# Tuning a minibinder against a glycine--tRNA ligase subunit

How can a small helical protein grip a surface where greasy and charged groups lie side by side? This site, on the beta subunit of glycine--tRNA ligase from Caulobacteraceae, mixed leucines and alanines with acidic and basic side chains across helix, loop and strand. Covering nonpolar patches releases ordered water, but covering a charge is costly unless it gets a partner.

Target sequence: MPQLLLELLSEEIPARMQQQAGRDLERLMLDRLAEQGLLPEATKAFAGPRRLTFVAEGLPVAQADRSEERKGPRASAPEQALQGFLRSTGLTREQLTERDGVFFATLHRPGRPTAEIVAEIVPAVVRAFPWPKSMRSGAGSLRWVRPLRRILCTFDGEVAPFEIDGLASGDMTEGHRFQGSRGVPVRTPDF

Starting binder, 63 residues: QSEKIKRFMELFEQAIERLKKRGGKNPLRYFGILFRIMKRQFDPDAYKFLYKKLKKAFKKVLQ

Backbone model:
């Protein structure tokens, strides 16, 4: 079963923030993967002074193909509302169904490869990461919590390619003797 | 919300399907993951509804 391995190497993370940062990374990644219909068998996260690590085991290689039903205007609504709905869905009137006086559209959503979705999720998680604002201003030296130095991101042994502020993802590994990093030695780990 | 529940049920169905296909060596992993998502994302009434469905289906898979 395919594994996602994500490491975000950065400047120093205060020790008191490490545990929460690890939990936040795991939560945000899991929630975003689930939003995309990608359910792992297990997740774990590690945090150290200069890195955050997220591992997801047993992810599918792609999303399942899906059909989604979108609620449209009432059949009695002004024609402008219907035309707006048709434009937004890309469908014709004949492609809509009507139920209880309301139009519905069935939209087909082909499944996308997991690596492509990961490449979208990771930048979004990094940009939304909930670093405490008071740590940046109140502690004086916390402005560095934004700079990433290196991004390792592999899915099924291959780099999931993306960039964050010009920093490209890669497959460079760094083993640590620290307790939380012992189980992630290389870009193609066996667990 | 109705949409949020529908989407969660899709994940739930995926998990059940994978357990049936592979003979599910550790079904508790999927239960744990789904439980964490469910606990975080749903209000108490939706949570109770989903929990009952998850529990029933999980017992069925375990025999």
């Amino acid at each position: 079963m395919p594994q996602l391995l994500l490491e975000l190497l950065s400047e120093e993370i205060p020790a008191r923030m490490q545990q929460q940062a690890g939990r936040d990374l795991e939560r945000l990644m899991l929630d975003r993967l689930a939003e995309q219909g990608l359910l792992p068998e297990a997740t774990k996260a590690f945090a150290g002074p200069r890195r955050l690590t997220f591992v997801a085991e047993g992810l599918p290689v792609a999303q399942a193909d899906r059909s989604e039903e979108r609620k449209g205007p009432r059949a009695s609504a002004p024609e402008q509302a219907l035309q707006g709905f048709l434009r937004s869905t890309g469908l014709t009137r004949e492609q809509l169904t009507e139920r209880d006086g309301v139009f519905f559209a069935t939209l087909h959503r082909p499944g996308r490869p997991t690596a492509e979705i990961v490449a979208e999720i990771v930048p979004a998680v990094v940009r939304a990461f909930p670093w405490p604002k008071s740590m940046r201003s109140g502690a004086g030296s916390l402005r560095w919590v934004r700079p990433l130095r290196r991004i390792l991101c592999t899915f099924d042994g291959e780099v999931a390619p993306f960039e964050i502020d010009g920093l490209a993802s890669g497959d460079m590994t760094e083993g640590h003797r620290f307790q939380g990093s012992r189980g992630v030695p290389v870009r193609t780990p066996d667990f | 919300q109705s949409e949020k529940i529908k989407r969660f049920m899709e994940l739930f169905e995926q998990a059940i399907e994978r357990l049936k296909k592979r003979g599910g060596k550790n079904p508790l992993r999927y239960f744990g993951i789904l439980f964490r998502i469910m606990k975080r994302q749903f209000d108490p009434d939706a949570y109770k509804f989903l929990y009952k469905k998850l529990k029933k289906a999980f017992k069925k898979v375990l025999q």

All structures and binding effects described here were computed, and none was measured. A script chose the mutations, and each variant was built on and compared with the current lead, initially the starting binder. Mutations were carried forward only when a variant became the lead.

## L11H+R22W

In the binder's first helix, L11 rested against target A34 and G37, while R22 only grazed target M1. Introducing L11H+R22W greatly decreased the predicted affinity. The variant had no reliable placement on the target, so its contacts could not be read. A polar histidine may have suited the small nonpolar patch poorly, although the bulky tryptophan could also have contributed.

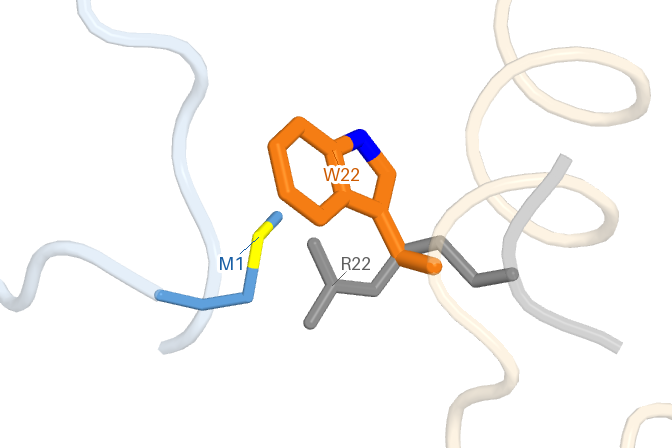
R22W near target M1, with the variant overlaid on the earlier pose, the old side chain gray, the new one orange and target residues blue. These views use one predicted model apiece and draw its polar contacts as dashes; a bond that most other predictions lack is treated as absent in the text.

## L11K+L34K

Binder L11 covered target A34 and G37, and binder L34, in the second helix, lay against target L39. It seemed from the prediction that L11K+L34K bound far less strongly than the current lead. Again no trustworthy pose emerged. Lysine is expensive to strip of water, so putting it at either nonpolar contact was a plausible cause.

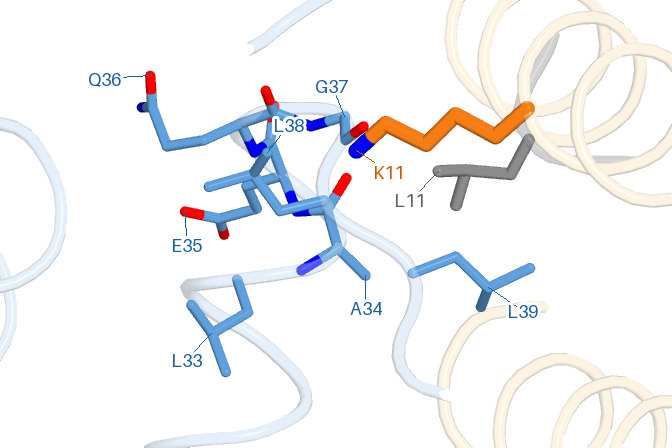
L11K overlaid on the earlier pose, beside target A34, G37 and L39.

## R7F+R18L

Both arginines belonged to the binder's first helix. R7 sat near the like charge of target R66, while R18 touched target L39 and hydrogen-bonded to the backbone of L39 and G58. In our computational screen, R7F+R18L was predicted to strengthen binding, and it became the current lead.

In a shifted pose, F7 lay against target E35, G37 and R66, and L18 kept the nonpolar contact with L39. Binder E3 and K21 gained salt bridges to target R66 and E41, respectively, and binder L11 reached L39, although binder Q14 and Y30 lost hydrogen bonds. Relieving repulsion and adding nonpolar contact probably outweighed the losses, but the two mutations could not be credited separately.

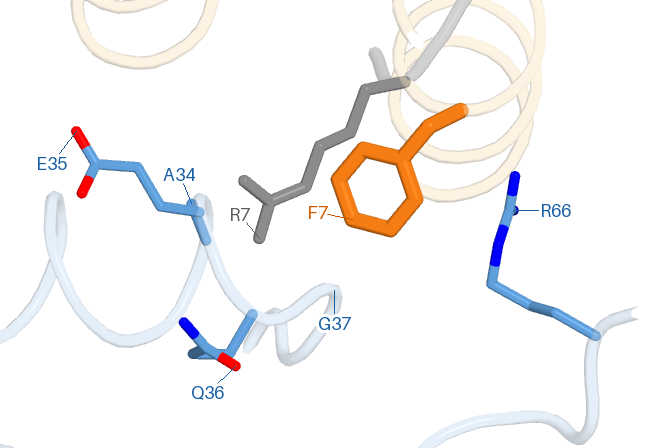
R7F beside target E35, G37 and R66.

## L11A+R29N

Binder L11 now touched target A34, G37 and L39. Binder R29, in the second helix, paired with target E26, leaned on L30 and hydrogen-bonded to T43. Introducing L11A+R29N decreased the predicted affinity. The binder adopted a different pose, with A11 against target E35 and N29 against target E41. Both shorter side chains had left their old partners, and alanine was probably too small to replace leucine's packing.

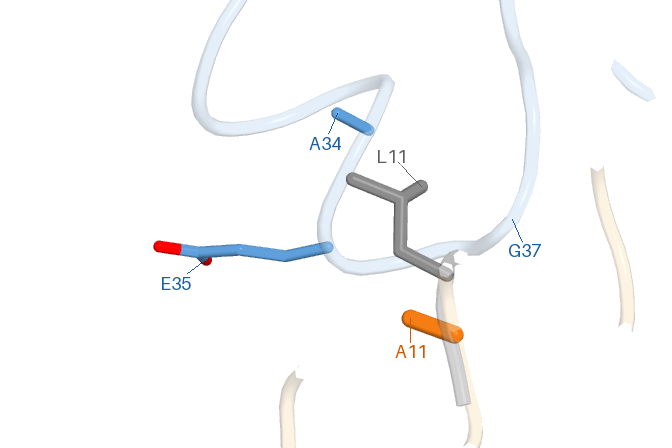
L11A near target A34, E35 and G37, with the old binder overlaid on the new pose.

## L18I+R22A

Binder L18 contacted target L39, and binder R22 hydrogen-bonded to the backbone of target E41. The L18I+R22A variant seemed, in the models, to bind about as strongly as the current lead, which was retained.

I18 touched both L39 and E41, while A22 made no lasting contact. Binder K21 lost its salt bridge, and binder Q14 regained its hydrogen bond to the backbone of target G37. Isoleucine apparently did leucine's job, and R22 looked dispensable, unless gains and losses canceled.

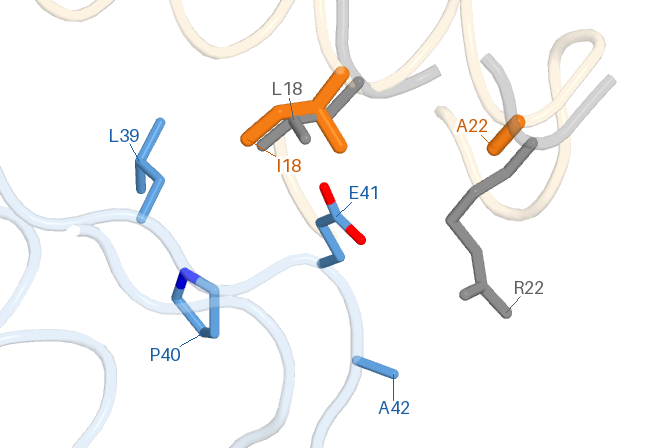
L18I and R22A beside target L39, P40, E41 and A42.

## F7Q+E10W

Binder F7 covered target E35, G37 and R66, and binder E10, one helical turn along, formed a salt bridge with R66. Our screen predicted that F7Q+E10W would weaken binding.

Q7 hydrogen-bonded to R66, and W10 spread over target Q36, G37, A64 and R66. However, neither E10 nor binder E3 remained paired with R66, and binder L11 slipped off G37 and L39. The new ring evidently did not repay the lost charge pairing and packing.

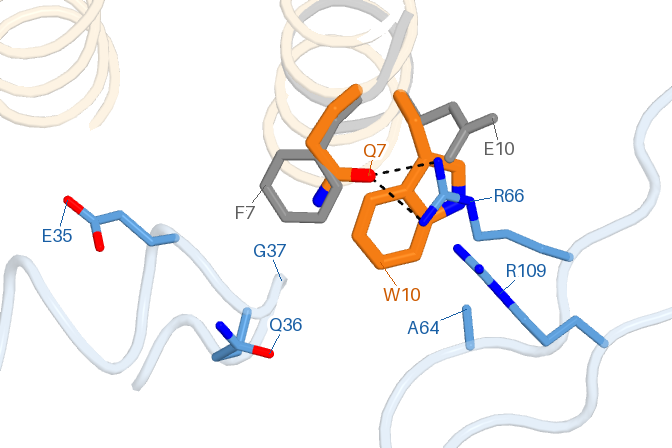
F7Q and E10W near target Q36, G37, A64 and R66, with the old binder overlaid on the new pose.

## K6D+F7V

Binder K6 only brushed target R66 and S67, while F7 lay across target E35, G37 and R66. Introducing K6D+F7V sharply decreased the predicted affinity. D6 found no steady partner, and V7 retained only R66. Valine probably covered too little surface. Both new residues are also poorer helix formers than those they replaced, which may have added to the loss.

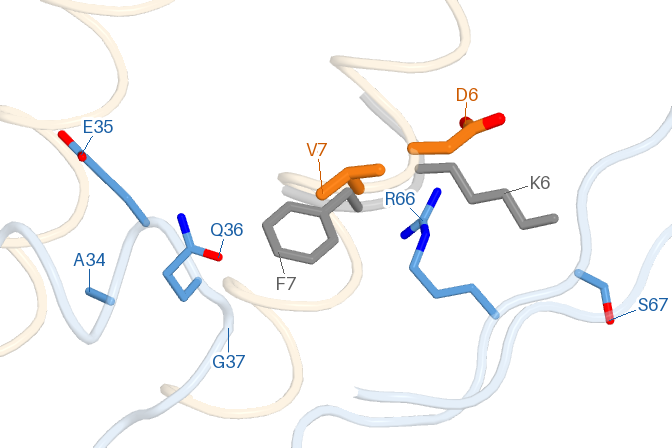
F7V and K6D near target E35, G37, R66 and S67.

## K6H+R40Y

Binder K6 was at the fringe of the interface, whereas binder R40, in the second helix, formed a salt bridge with target E35. It seemed from the calculation that K6H+R40Y bound much less strongly than the current lead. No dependable pose was found. Tyrosine cannot replace a positive charge opposite glutamate, which offered one explanation, though an effect of H6 could not be excluded.

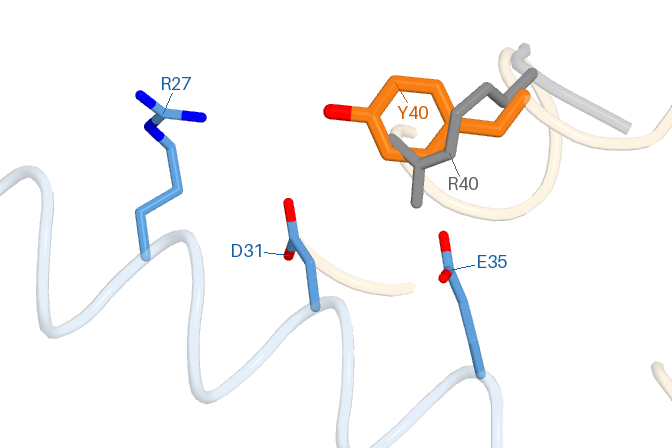
R40Y overlaid on the earlier pose, near target R27, D31 and E35.

## F7K+L18I

Binder F7 rested on target E35, G37 and R66, and binder L18 on target L39. In our computational screen, F7K+L18I was predicted to weaken binding.

K7 touched R66 but brought a like charge beside it, and binder E3 lost its salt bridge there. I18 again contacted target L39 and E41. Because L18I had been tolerated alongside R22A, the lysine was the likelier culprit, recreating the repulsion of the original R7.

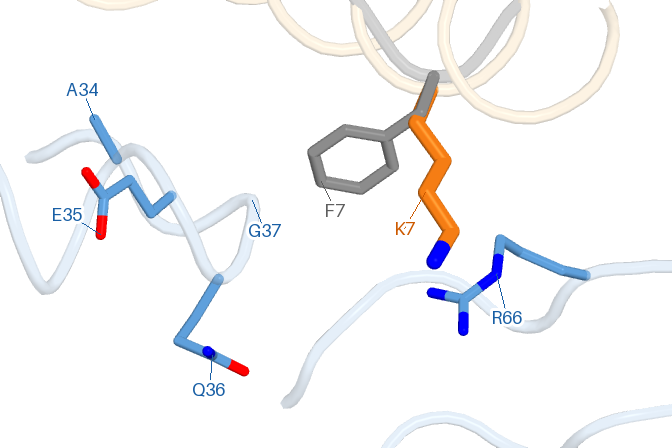
F7K beside target E35, G37 and R66.

## E10Y+R40K

Both binder residues made salt bridges, E10 with target R66 and R40 with target E35. Introducing E10Y+R40K greatly decreased the predicted affinity. K40 preserved the pairing with E35, but Y10 touched only target A64, and binder L11 lost target A34. Removing the acidic partner of R66 therefore looked like the more damaging change.

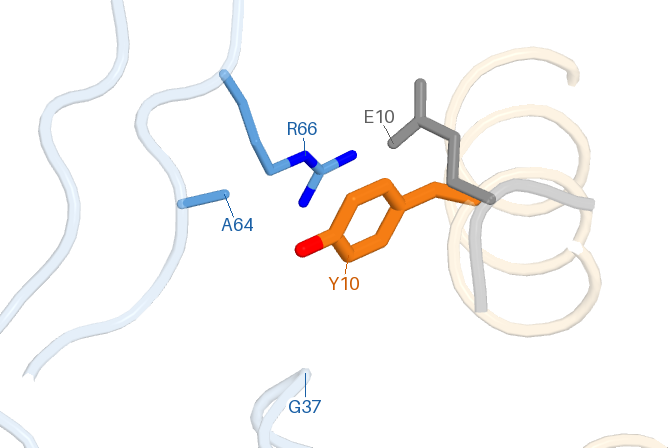
E10Y near target G37, A64 and R66.

## F7L+Q14M

Binder F7 spanned target E35, G37 and R66, while binder Q14, in the same helix, had only glancing contact with target G37 and L39. The F7L+Q14M variant appeared, by prediction, to bind less strongly than the current lead.

The pose shifted, leaving L7 on E35 alone and M14 on G37. Binder L11 and L18 both came off L39, and binder E3 lost R66, though binder R29 and Y30 gained contacts. Nonpolar character alone seemed insufficient at position 7, but methionine might also have driven the shift.

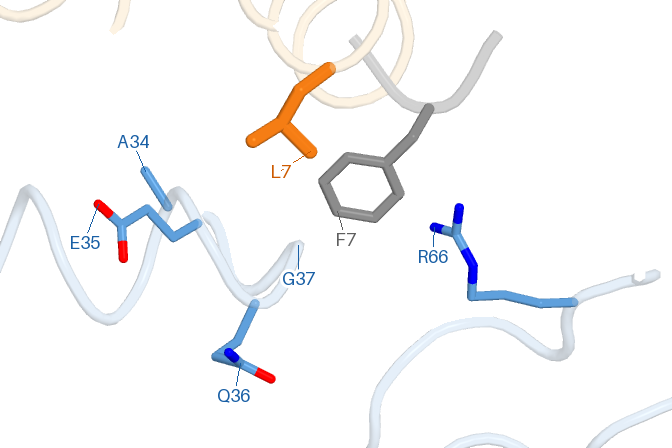
F7L beside target E35, G37 and R66.

## R29M+Q41H

In the binder's second helix, R29 engaged target E26, L30 and T43, while Q41 scarcely reached target E35. Our screen predicted that R29M+Q41H would strengthen binding, and this variant became the current lead.

M29 kept only the contact with L30, while H41 both pressed against E35 and hydrogen-bonded to it. Binder Q14 recovered its hydrogen bond to the backbone of target G37, and binder I33 reached target L39. Exposed salt bridges often contribute little, so giving one up for closer packing may have paid off. Neither mutation was tested alone.

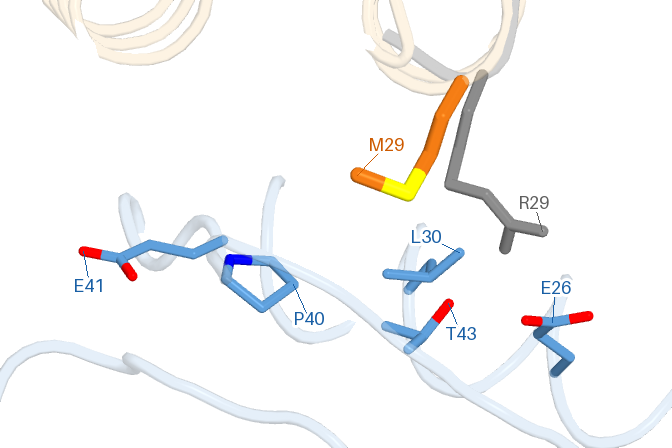
R29M near target E26, L30 and T43.

## E10W+M29V

Binder E10 paired with target R66, and binder M29 lay on target L30. Introducing E10W+M29V caused a large drop in predicted affinity.

In a shifted pose, W10 contacted target G37, A64 and R66, while V29 left L30 for target F191. Binder F7 lost G37, and binder L11 lost target A34. As before, an aromatic ring appeared to be a poor substitute for the acid at position 10, although the shorter valine may have shared the blame.

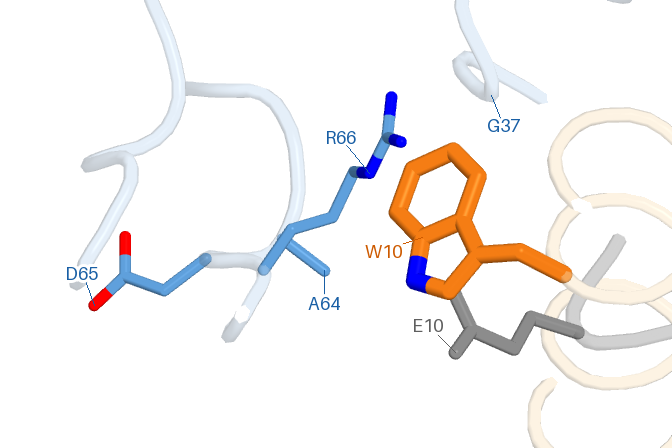
E10W beside target G37, A64 and R66.

## F7Q+L18M

In the current lead, binder F7 touched target E35, Q36, G37 and R66, and binder L18 touched target L39. It seemed from the models that F7Q+L18M bound less strongly than that lead. Q7 kept only R66, whereas M18 held L39 and added target E41. With position 18 still engaged, loss of the broad phenyl ring was the more likely cause.

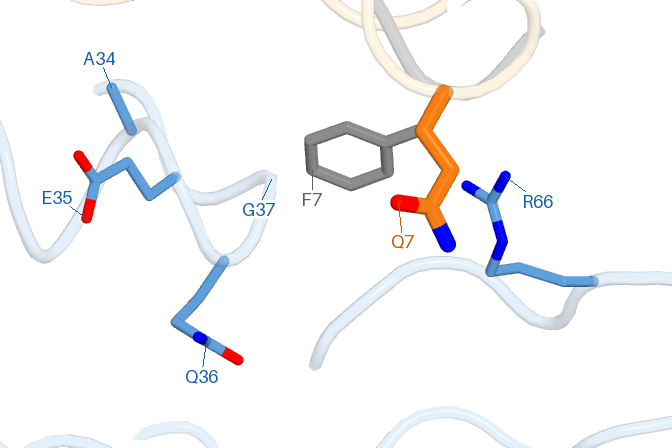
F7Q near target E35, Q36, G37 and R66.

## E3Q+L18A

Binder E3, early in the first helix, paired with target R66 and touched target E68, while binder L18 covered target L39. In our computational screen, E3Q+L18A was predicted to weaken binding severely.

Neither new residue kept a steady contact. The pose moved, binder F7 lost R66, and binder K6 and Q14 lost hydrogen bonds to the target backbone. Removing a charge at one end of the helix and nonpolar bulk near the other probably loosened its hold.

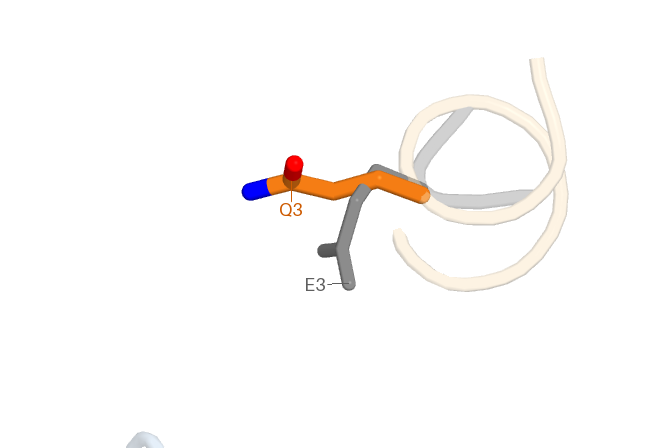
E3Q, with the old binder overlaid on the new pose and no target residue close enough to be drawn.

## I33T+R40K

In the binder's second helix, I33 touched target L30 and L39, and R40 paired with target E35 while lying near the positive target R32. Introducing I33T+R40K left the predicted affinity about unchanged, so the current lead stayed.

T33 retained L30 but lost L39, and K40 reproduced arginine's charge interactions. New contacts, from binder Y30 to the backbone of target E41 and from binder I37 to target D31, may have compensated. The apparent tolerance of lysine also supported blaming E10Y in the earlier E10Y+R40K variant.

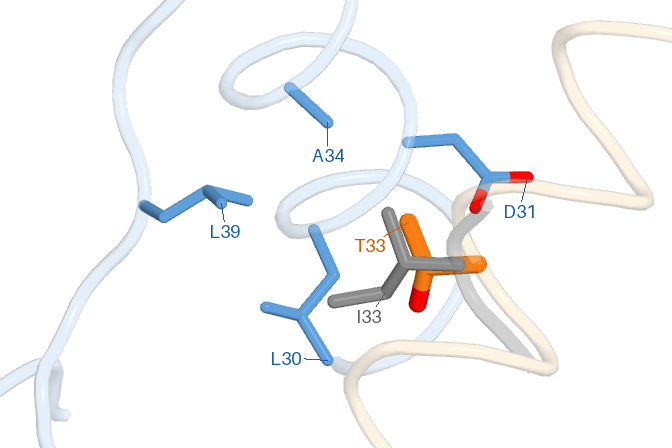
I33T beside target L30, D31, A34 and L39.

## What this target wants from a binder

The best design carried R7F+R18L+R29M+Q41H. It was predicted to bind far better than the starting binder, through a confidently modelled interface.

Final sequence: QSEKIKFFMELFEQAIELLKKRGGKNPLMYFGILFRIMKRHFDPDAYKFLYKKLKKAFKKVLQ

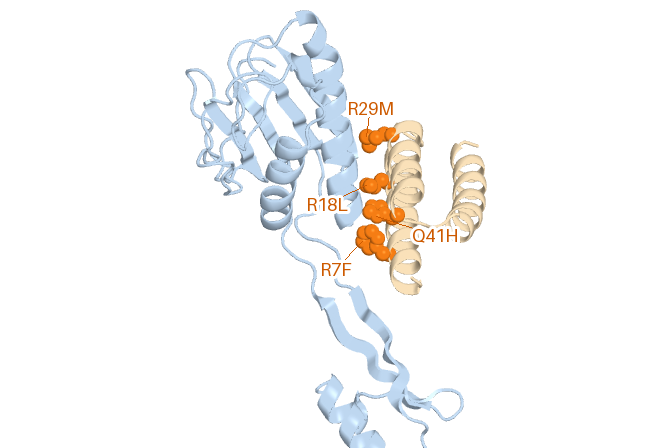
The final complex, with the target pale blue, the binder pale orange and side chains that differ from the start shown as orange spheres.

Because mutations came in pairs, these preferences remain inferences. The predictions favored a nonpolar center, with binder L11 over target A34, G37 and L39, and leucine or isoleucine at binder position 18 against L39. Phenylalanine suited binder position 7, where it reached from target E35 to R66, and binder E3 and E10 supplied acidic partners for R66.

On the second helix, the predictions favored methionine at binder position 29 against target L30, together with histidine at 41 against target E35. Position 40 appeared to need a positive charge for E35, from either arginine or lysine. Binder positions 22 and 33 seemed more forgiving, accepting alanine and threonine, respectively.

The models argued against polar or charged residues at binder position 11, alanine at 11 or 18, and smaller or positive side chains at 7. They also disfavored trading the charges at 10 and 40 for aromatic rings.